# A nanobody against an Ogataea Alba-like protein

The target is a DNA/RNA-binding Alba-like domain-containing protein from Ogataea.

Target sequence: MDEAVLKHLQRVPNLEQVVVRKNDGIKEKLDVLLSKCEQTPANIVLMAENEGIQKLLTIVEIMKRKHPTHQQFNKLTYREKSREASGPQDELRLQKPIKMPILYIYLHIGTDDSKTIDMDELKSQLADADWSCQSSSN

Starting nanobody, numbered sequentially along the chain: QVQLQESGGGLVQPGGSLRLSCAASGSISSIDIMGWYRQVPGKERELVATIFNNGNTKFADSARGRFTISRGNAKNTVYLQMNNLKPEDTAVYYCWSFSVRSGEGITWGQGTQVTVSS

The predicted pose of the binder on its target:
């Protein structure tokens, strides 16, 4: 994960970092993530690039259904990357962007009865760093 | 708030084609990512295809090479073109959108049934 992005979460205790890749099994990834939520509050930052993003979104929605008490923060960035094609301009890719999308999701799961995090301060800091707090589903 | 309306589902024979449409309304300029997922009753939802604001597209392995995703000229409509349909493509197809900066997260459509019968 990008160290500059992780610095936005540096005050979060026991932060678990999870990368979701295109080839990951959803069930296997969910089993790992759910085990990390056995003790609440749980703090997890997830990241996916490109083709892994849709898998990340699927996993997060399943986790939220299993954990109704949660907060979600999202950050979508782009990274400059050359495509694998070399040589002259690739006509097949002239309309495709060369920027690679990267989605970060921070999940705070459960109730923090011990107040290990000042959530109001964290929300303000994350907003200043261009994270968006996600509202509850309608 | 974003609202999503799907259309274009139906019954088709194996090997046939369907084009699903999703019309977005409301705060559409805030949408970062749109796409389609599908759900077979009793199973988890499966993301099928994604289109980003920068035009980049991504597909699940099950859809790659058979499906395409595109935006309409006004960028308020997203299409899923499904070719060479197979019985395992039978599902309810949901349009979805993801808005990072508006704080809405994922918005789901109502779904449209696709049935591929032999």
């Amino acid at each position: 994960m990008d160290e500059a992005v992780l610095k936005h979460l540096q005050r979060v205790p026991n932060l678990e970092q999870v990368v979701v890749r295109k080839n990951d099994g959803i069930k296997e990834k969910l089993d790992v993530l759910l085990s990390k939520c056995e003790q609440t509050p749980a703090n997890i930052v997830l990241m996916a690039e490109n083709e892994g993003i849709q898998k990340l979104l699927t996993i997060v929605e399943i986790m939220k259904r299993k954990h109704p008490t949660h907060q979600q923060f999202n950050k979508l960035t782009y990274r400059e990357k050359s495509r694998e094609a070399s040589g002259p301009q690739d006509e097949l890719r002239l309309q495709k962007p060369i920027k690679m999308p990267i989605l970060y999701i921070y999940l705070h799961i459960g109730t923090d009865d011990s107040k290990t995090i000042d959530m109001d301060e964290l929300k303000s800091q994350l907003a200043d760093a261009d994270w968006s707090c996600q509202s509850s589903s309608n | 708030q974003v609202q999503l309306q799907e259309s274009g589902g139906g019954l088709v024979q194996p090997g046939g084609s369907l084009r699903l449409s999703c019309a977005a309304s409301g705060s559409i300029s805030s949408i970062d990512i749109m796409g389609w997922y599908r759900q077979v009753p009793g199973k988890e939802r499966e993301l099928v295809a994604t289109i980003f604001n920068n035009g980049n597209t991504k597909f699940a392995d099950s859809a790659r090479g058979r499906f395409t995703i595109s935006r309409g000229n006004a960028k308020n409509t997203v299409y899923l073109q499904m070719n060479n349909l197979k019985p395992e493509d039978t599902a309810v197809y949901y349009c979805w959108s993801f808005s990072v900066r508006s704080g809405e997260g994922i918005t789901w459509g109502q779904g449209t049934q696709v049935t591929v019968s032999s």

The structures here are computed rather than measured, so every effect on binding is a prediction.

## Across the CDR loops

Does the I31P/N56S/G103T variant hold the target more tightly than the starting nanobody? The prediction says yes, and it becomes the working design. The contacts don't explain why. Position 31 has no lasting contact either way, Ser56 only brushes target Lys99, and Thr103 gives up glycine's backbone hydrogen bond to target Ser135.

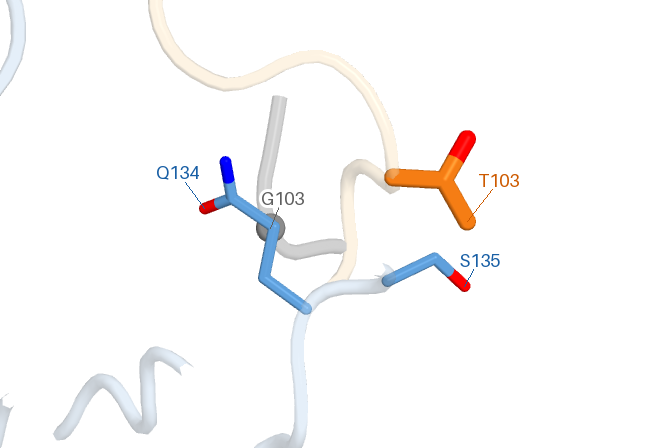
G103T beside target Gln134 and Ser135, with the old binder overlaid on the new pose, the old side chain gray, the new one orange and target residues blue. These views use one predicted model apiece and draw its polar contacts as dashes; the discussion ignores those that don't recur across predictions.

Does I33T, in CDR1, improve binding? No, predicted binding falls sharply, and no convincing complex forms. Ile33 only grazes target Ile53 and Leu76, but the smaller, polar threonine may suit that greasy spot poorly or unsettle the loop.

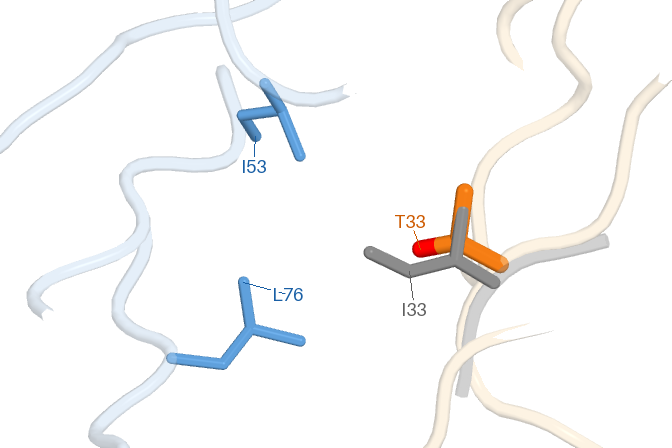
I33T near target Ile53 and Leu76.

Would S56K/F98N/V100I bind better or worse than the working design? Much worse, by prediction, with no reliable placement on the target. In CDR3, Phe98 had rested on target Leu57 and Asn74, and Val100 on Asn74 and Leu76. Losing the aromatic ring is a plausible cause, though the mutations are not separated.

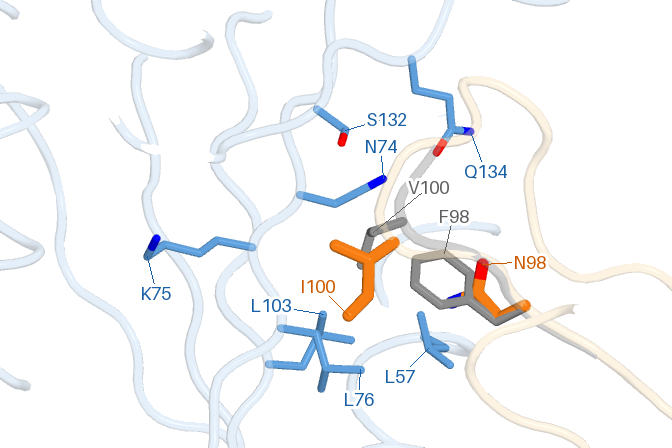
F98N and V100I overlaid on the earlier pose, near target Leu57, Asn74, Leu76 and Leu103.

Is N54D/S56R/S99T a poorer binder? Yes, it is expected to be far poorer, and its position is uncertain. Two charges enter CDR2, where Asn54 lay against target Tyr78 and Ser56 skimmed target Lys99. This surface may accommodate charge badly, but the CDR3 mutation could also contribute.

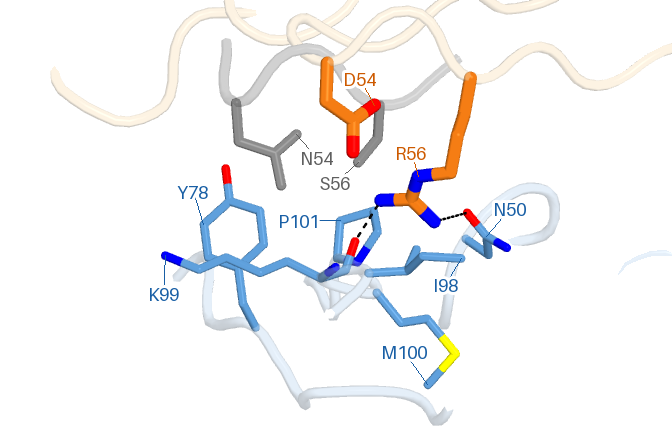
N54D and S56R near target Tyr78, Lys99 and Pro101.

What does T103I do to affinity? Nothing discernible in the prediction, so Thr103 stays. Both residues make only glancing contact with target Gln134 and Ser135, apparently leaving little for a greasier side chain to gain.

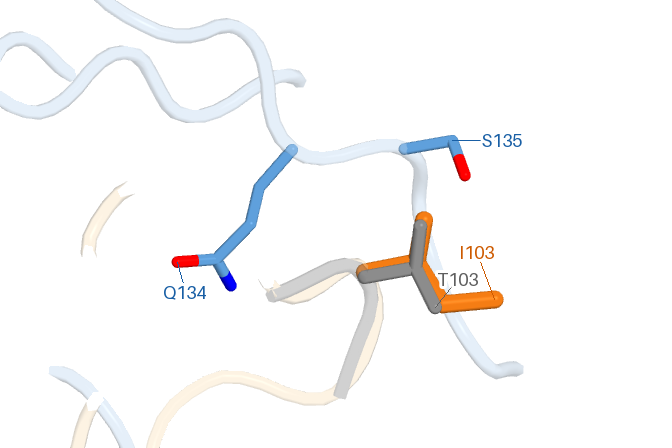
T103I beside target Gln134 and Ser135.

## Facing the target's strands

Does N54W/K58I/S99N tighten the grip? Seemingly yes, with a large predicted gain, and all three mutations carry forward. Where Asn54 met only target Tyr78, the broad ring of Trp54 also covers Leu76, Lys99 and Pro101. Ile58 still lies against target Asn50 and Glu51, without lysine's hydrogen bond to Asn50, while Asn99 just reaches target Gln134. Binder Phe52 also picks up target Leu76. Extra buried surface is the likely benefit, though no single mutation can claim it.

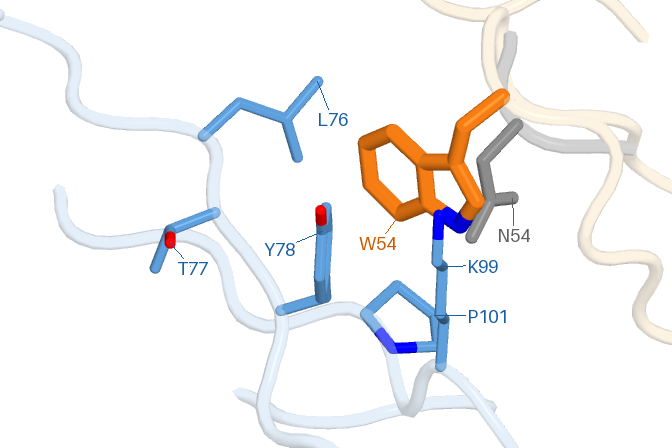
N54W among target Leu76, Tyr78, Lys99 and Pro101.

Does F98W/S102G help the nanobody bind? Yes, predicted binding goes up, and the pair joins the working design. Trp98 keeps phenylalanine's contacts with target Leu57 and Asn74 and adds Leu103, suggesting that the larger ring fills this spot better. Gly102 loses a backbone hydrogen bond to target Gln134. Other contacts rearrange too, with binder Leu47 gaining a backbone hydrogen bond to target Gln54, and Trp54 bonding to the backbone of target Lys99.

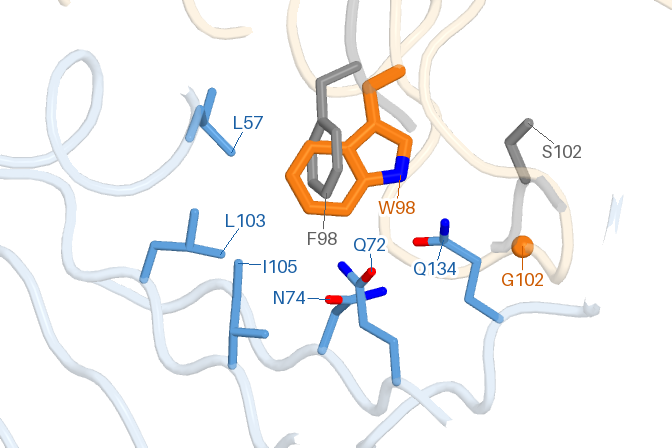
F98W and S102G with target Leu57, Asn74, Leu103 and Gln134.

Would D32N bind better or worse? Neither: it is predicted to be about the same and is not kept. Asp32 hardly reaches target Leu76 and Asn32 makes no consistent contact, so this CDR1 charge seems unimportant.

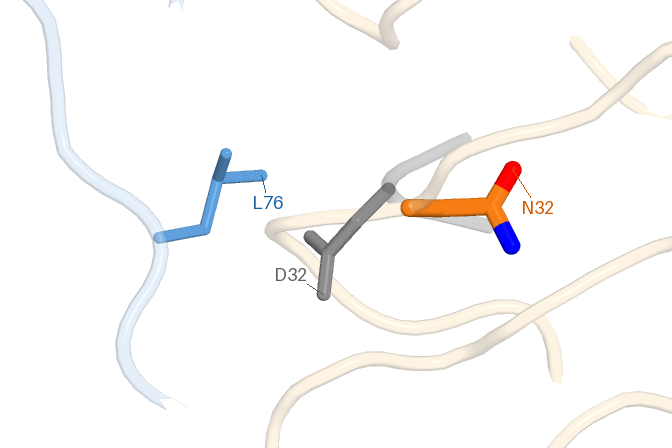
D32N near target Leu76.

## Where helix and strands meet

Is T50K/F52A a weaker binder? Yes, far weaker in the prediction, with no trustworthy binding geometry. Thr50 had hydrogen-bonded to Gln54 on the target's helix, and Phe52 had spanned target Ile53, Leu76 and Pro101. A long lysine may crowd the first site, while alanine probably leaves a hollow at the second.

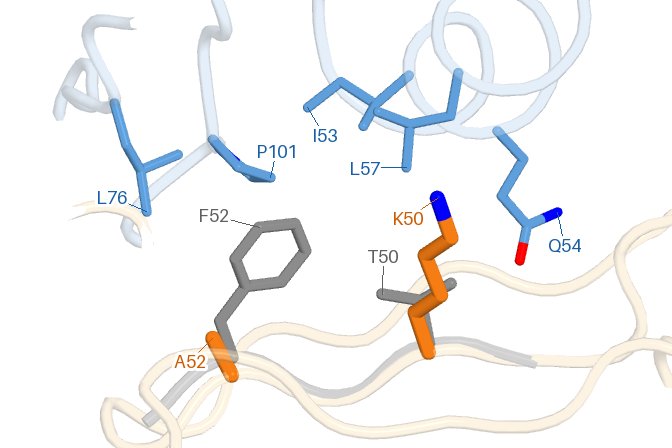
T50K and F52A overlaid on the earlier pose, with target Ile53, Gln54, Leu76 and Pro101.

How does I33L/I58K/T103P affect affinity? Predicted affinity drops steeply. Leu33 sits more loosely on target Leu76 than isoleucine did. Lys58 regains the hydrogen bond to target Asn50 and reaches Pro101, but loses Ile58's packing on target Ile53 and Gln54. Pro103 keeps one of two hydrogen bonds to target Ser135. Poorer hydrophobic fit may outweigh the new polar contact.

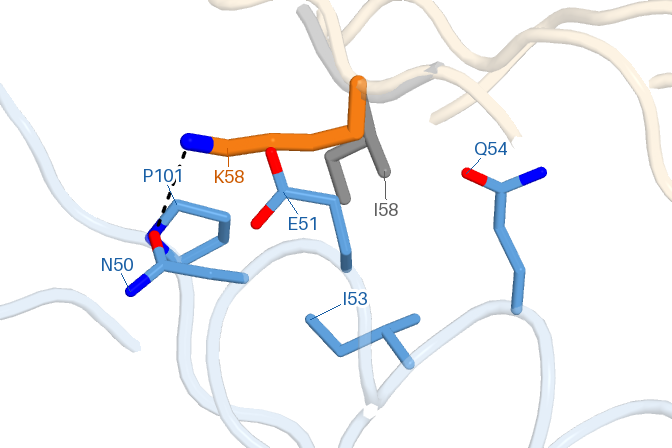
I58K with target Asn50, Glu51, Ile53, Gln54 and Pro101.

Does F52M/W54G/W98F hold on more tightly? Seemingly not; its predicted grip loosens greatly and the nanobody shifts. Met52 trades target Ile53 and Leu76 for Tyr78, Gly54 retains none of tryptophan's contacts, and Phe98 loses target Asn74. Shrinking or removing three rings together likely leaves too much of this face uncovered.

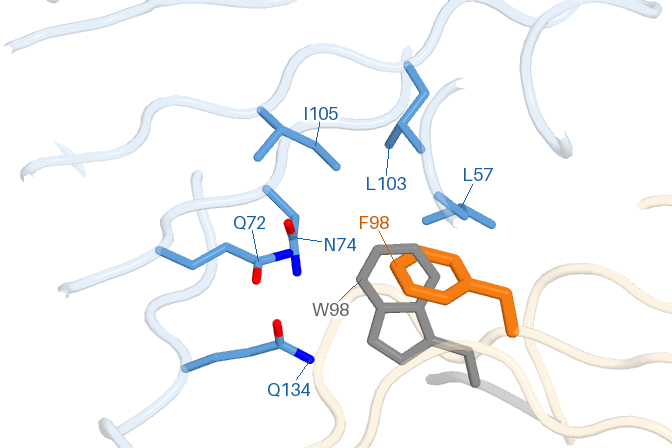
W98F near target Leu57, Asn74 and Leu103.

Does I33W/T103F/I106R improve binding? No, it is modelled as much worse. Yet Trp33 extends from target Leu76 to Ile53, Leu57 and Leu103, Arg106 settles against target Leu57, and Phe103 keeps a backbone bond to target Ser135. Meanwhile, binder Leu47 loses its hydrogen bond to target Gln54 and its packing on Leu57, and Ile58 leaves target Ile53. The added bulk may be prying its neighbors away.

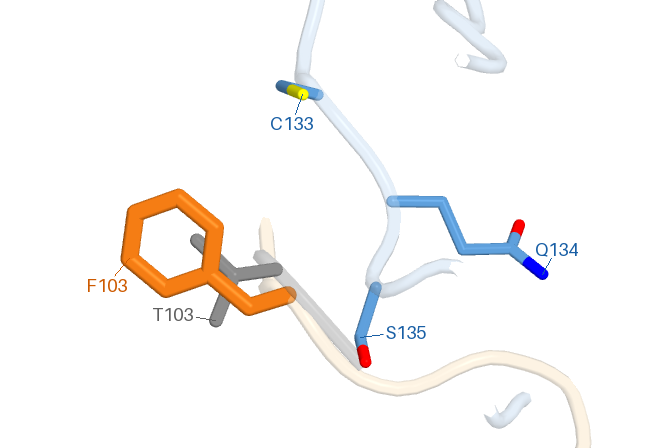
T103F beside target Cys133, Gln134 and Ser135.

Would W54N/I58K/T103G, which restores three starting residues, bind better or worse? Far worse, the prediction says. Asn54 touches only target Tyr78, and Lys58 again gives up target Ile53 and Gln54. Gly103 preserves both hydrogen bonds to target Ser135, which points toward the CDR2 mutations as the likelier cause.

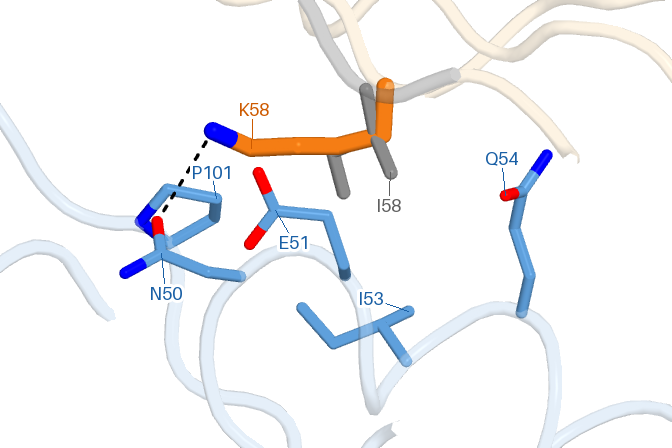
I58K among target Asn50, Glu51, Ile53 and Gln54.

## Around the rim

Is G105A a poorer binder? No, it is predicted to be equivalent, and Gly105 remains. The new methyl group in CDR3 rests on target Gln134, which glycine only brushed, but so small a contact evidently adds little.

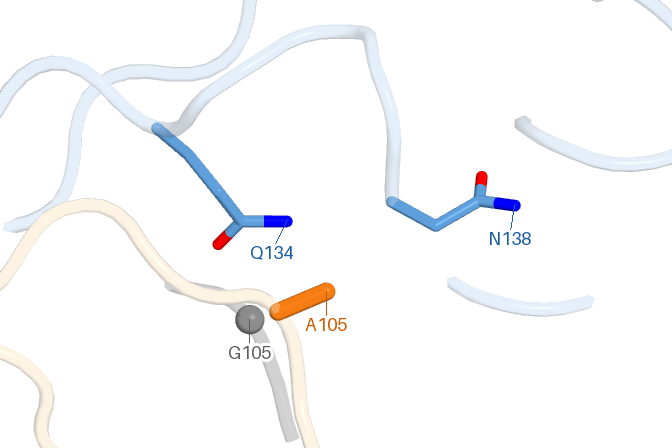
G105A near target Gln134 and Asn138.

What does S56W do to affinity? Predicted affinity increases, and Trp56 enters the working design. Serine offered a hydrogen bond to the backbone of target Lys99. Tryptophan instead bonds to target Asn50 and lies along Ile98, Lys99, Met100 and Pro101. That broad, largely nonpolar contact appears to outweigh a few losses elsewhere, including binder Trp54's contact with target Tyr78.

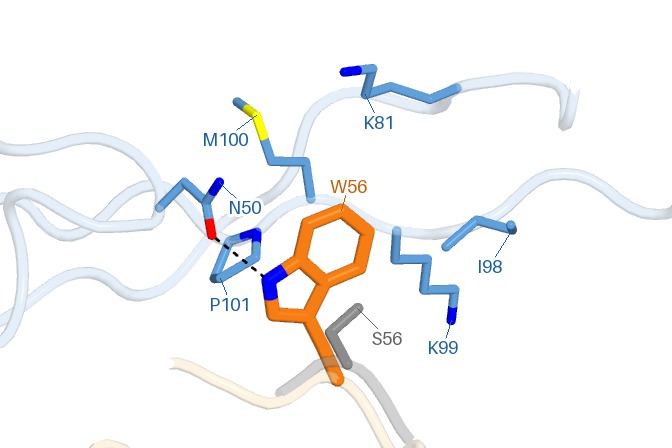
S56W with target Asn50, Ile98, Lys99, Met100 and Pro101.

Does W54L/W56K/G105R grip more firmly? Seemingly not; the predicted loss is large. Leu54 exchanges target Leu76, Lys99 and Pro101 for Tyr78 alone, and Lys56 keeps only Pro101. Arg105 packs against target Gln134 and Ser137 but brings its positive charge close to target Lys64. Lost aromatic coverage and repulsion may both contribute.

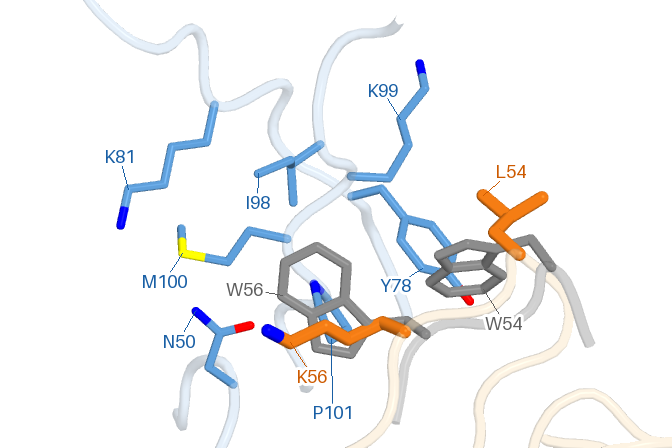
W54L and W56K near target Asn50, Tyr78, Lys99 and Pro101.

Does D32E/F59T strengthen binding? No, predicted binding stays about the same, and neither mutation is kept. Before and after, binder position 32 merely skims target Leu76 and position 59 skims target Gln54, so both appear peripheral.

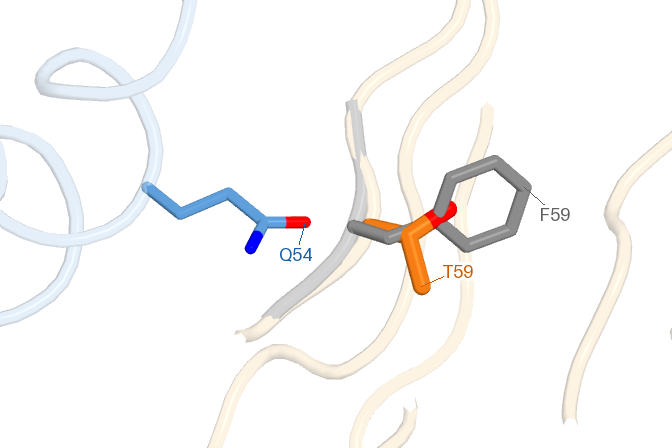
F59T near target Gln54.

## What this target wants

The best design overall carries I31P/N54W/S56W/K58I/F98W/S99N/S102G/G103T. It has a confidently modelled interface and is predicted to bind far better than the starting nanobody.

Final sequence: QVQLQESGGGLVQPGGSLRLSCAASGSISSPDIMGWYRQVPGKERELVATIFNWGWTIFADSARGRFTISRGNAKNTVYLQMNNLKPEDTAVYYCWSWNVRGTEGITWGQGTQVTVSS

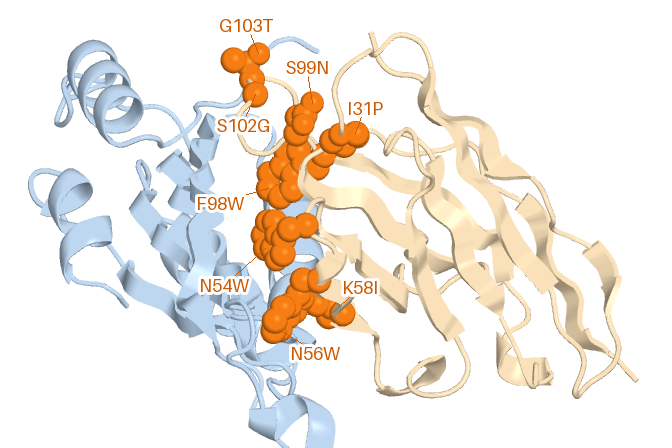
The whole final complex, with the target pale blue, the binder pale orange and side chains that differ from the start as orange spheres.

The predictions favor broad aromatic coverage. In CDR2, that means Phe52 on target Ile53, Leu76 and Pro101, Trp54 on target Leu76, Lys99 and Pro101, and Trp56 along target Ile98 to Pro101. In CDR3, it means Trp98 on target Leu57, Asn74 and Leu103. Of these, only Trp56 was tested alone.

Around the rings, the favored design has a nonpolar Ile58 against target Ile53, a small Thr50 hydrogen-bonding to target Gln54, and CDR3 backbone bonds to target Ser132 and Ser135. Framework residues Glu44, Asp61 and Arg64 form salt bridges with target Arg65, Lys22 and Glu51, respectively, though their value is untested.

The predictions argue for keeping Ile33 and against stripping the rings or putting charges at binder positions 50, 54, 56 or 58, although those charges always arrived with other mutations. Modest substitutions at binder positions 32, 59, 103 and 105 make little predicted difference.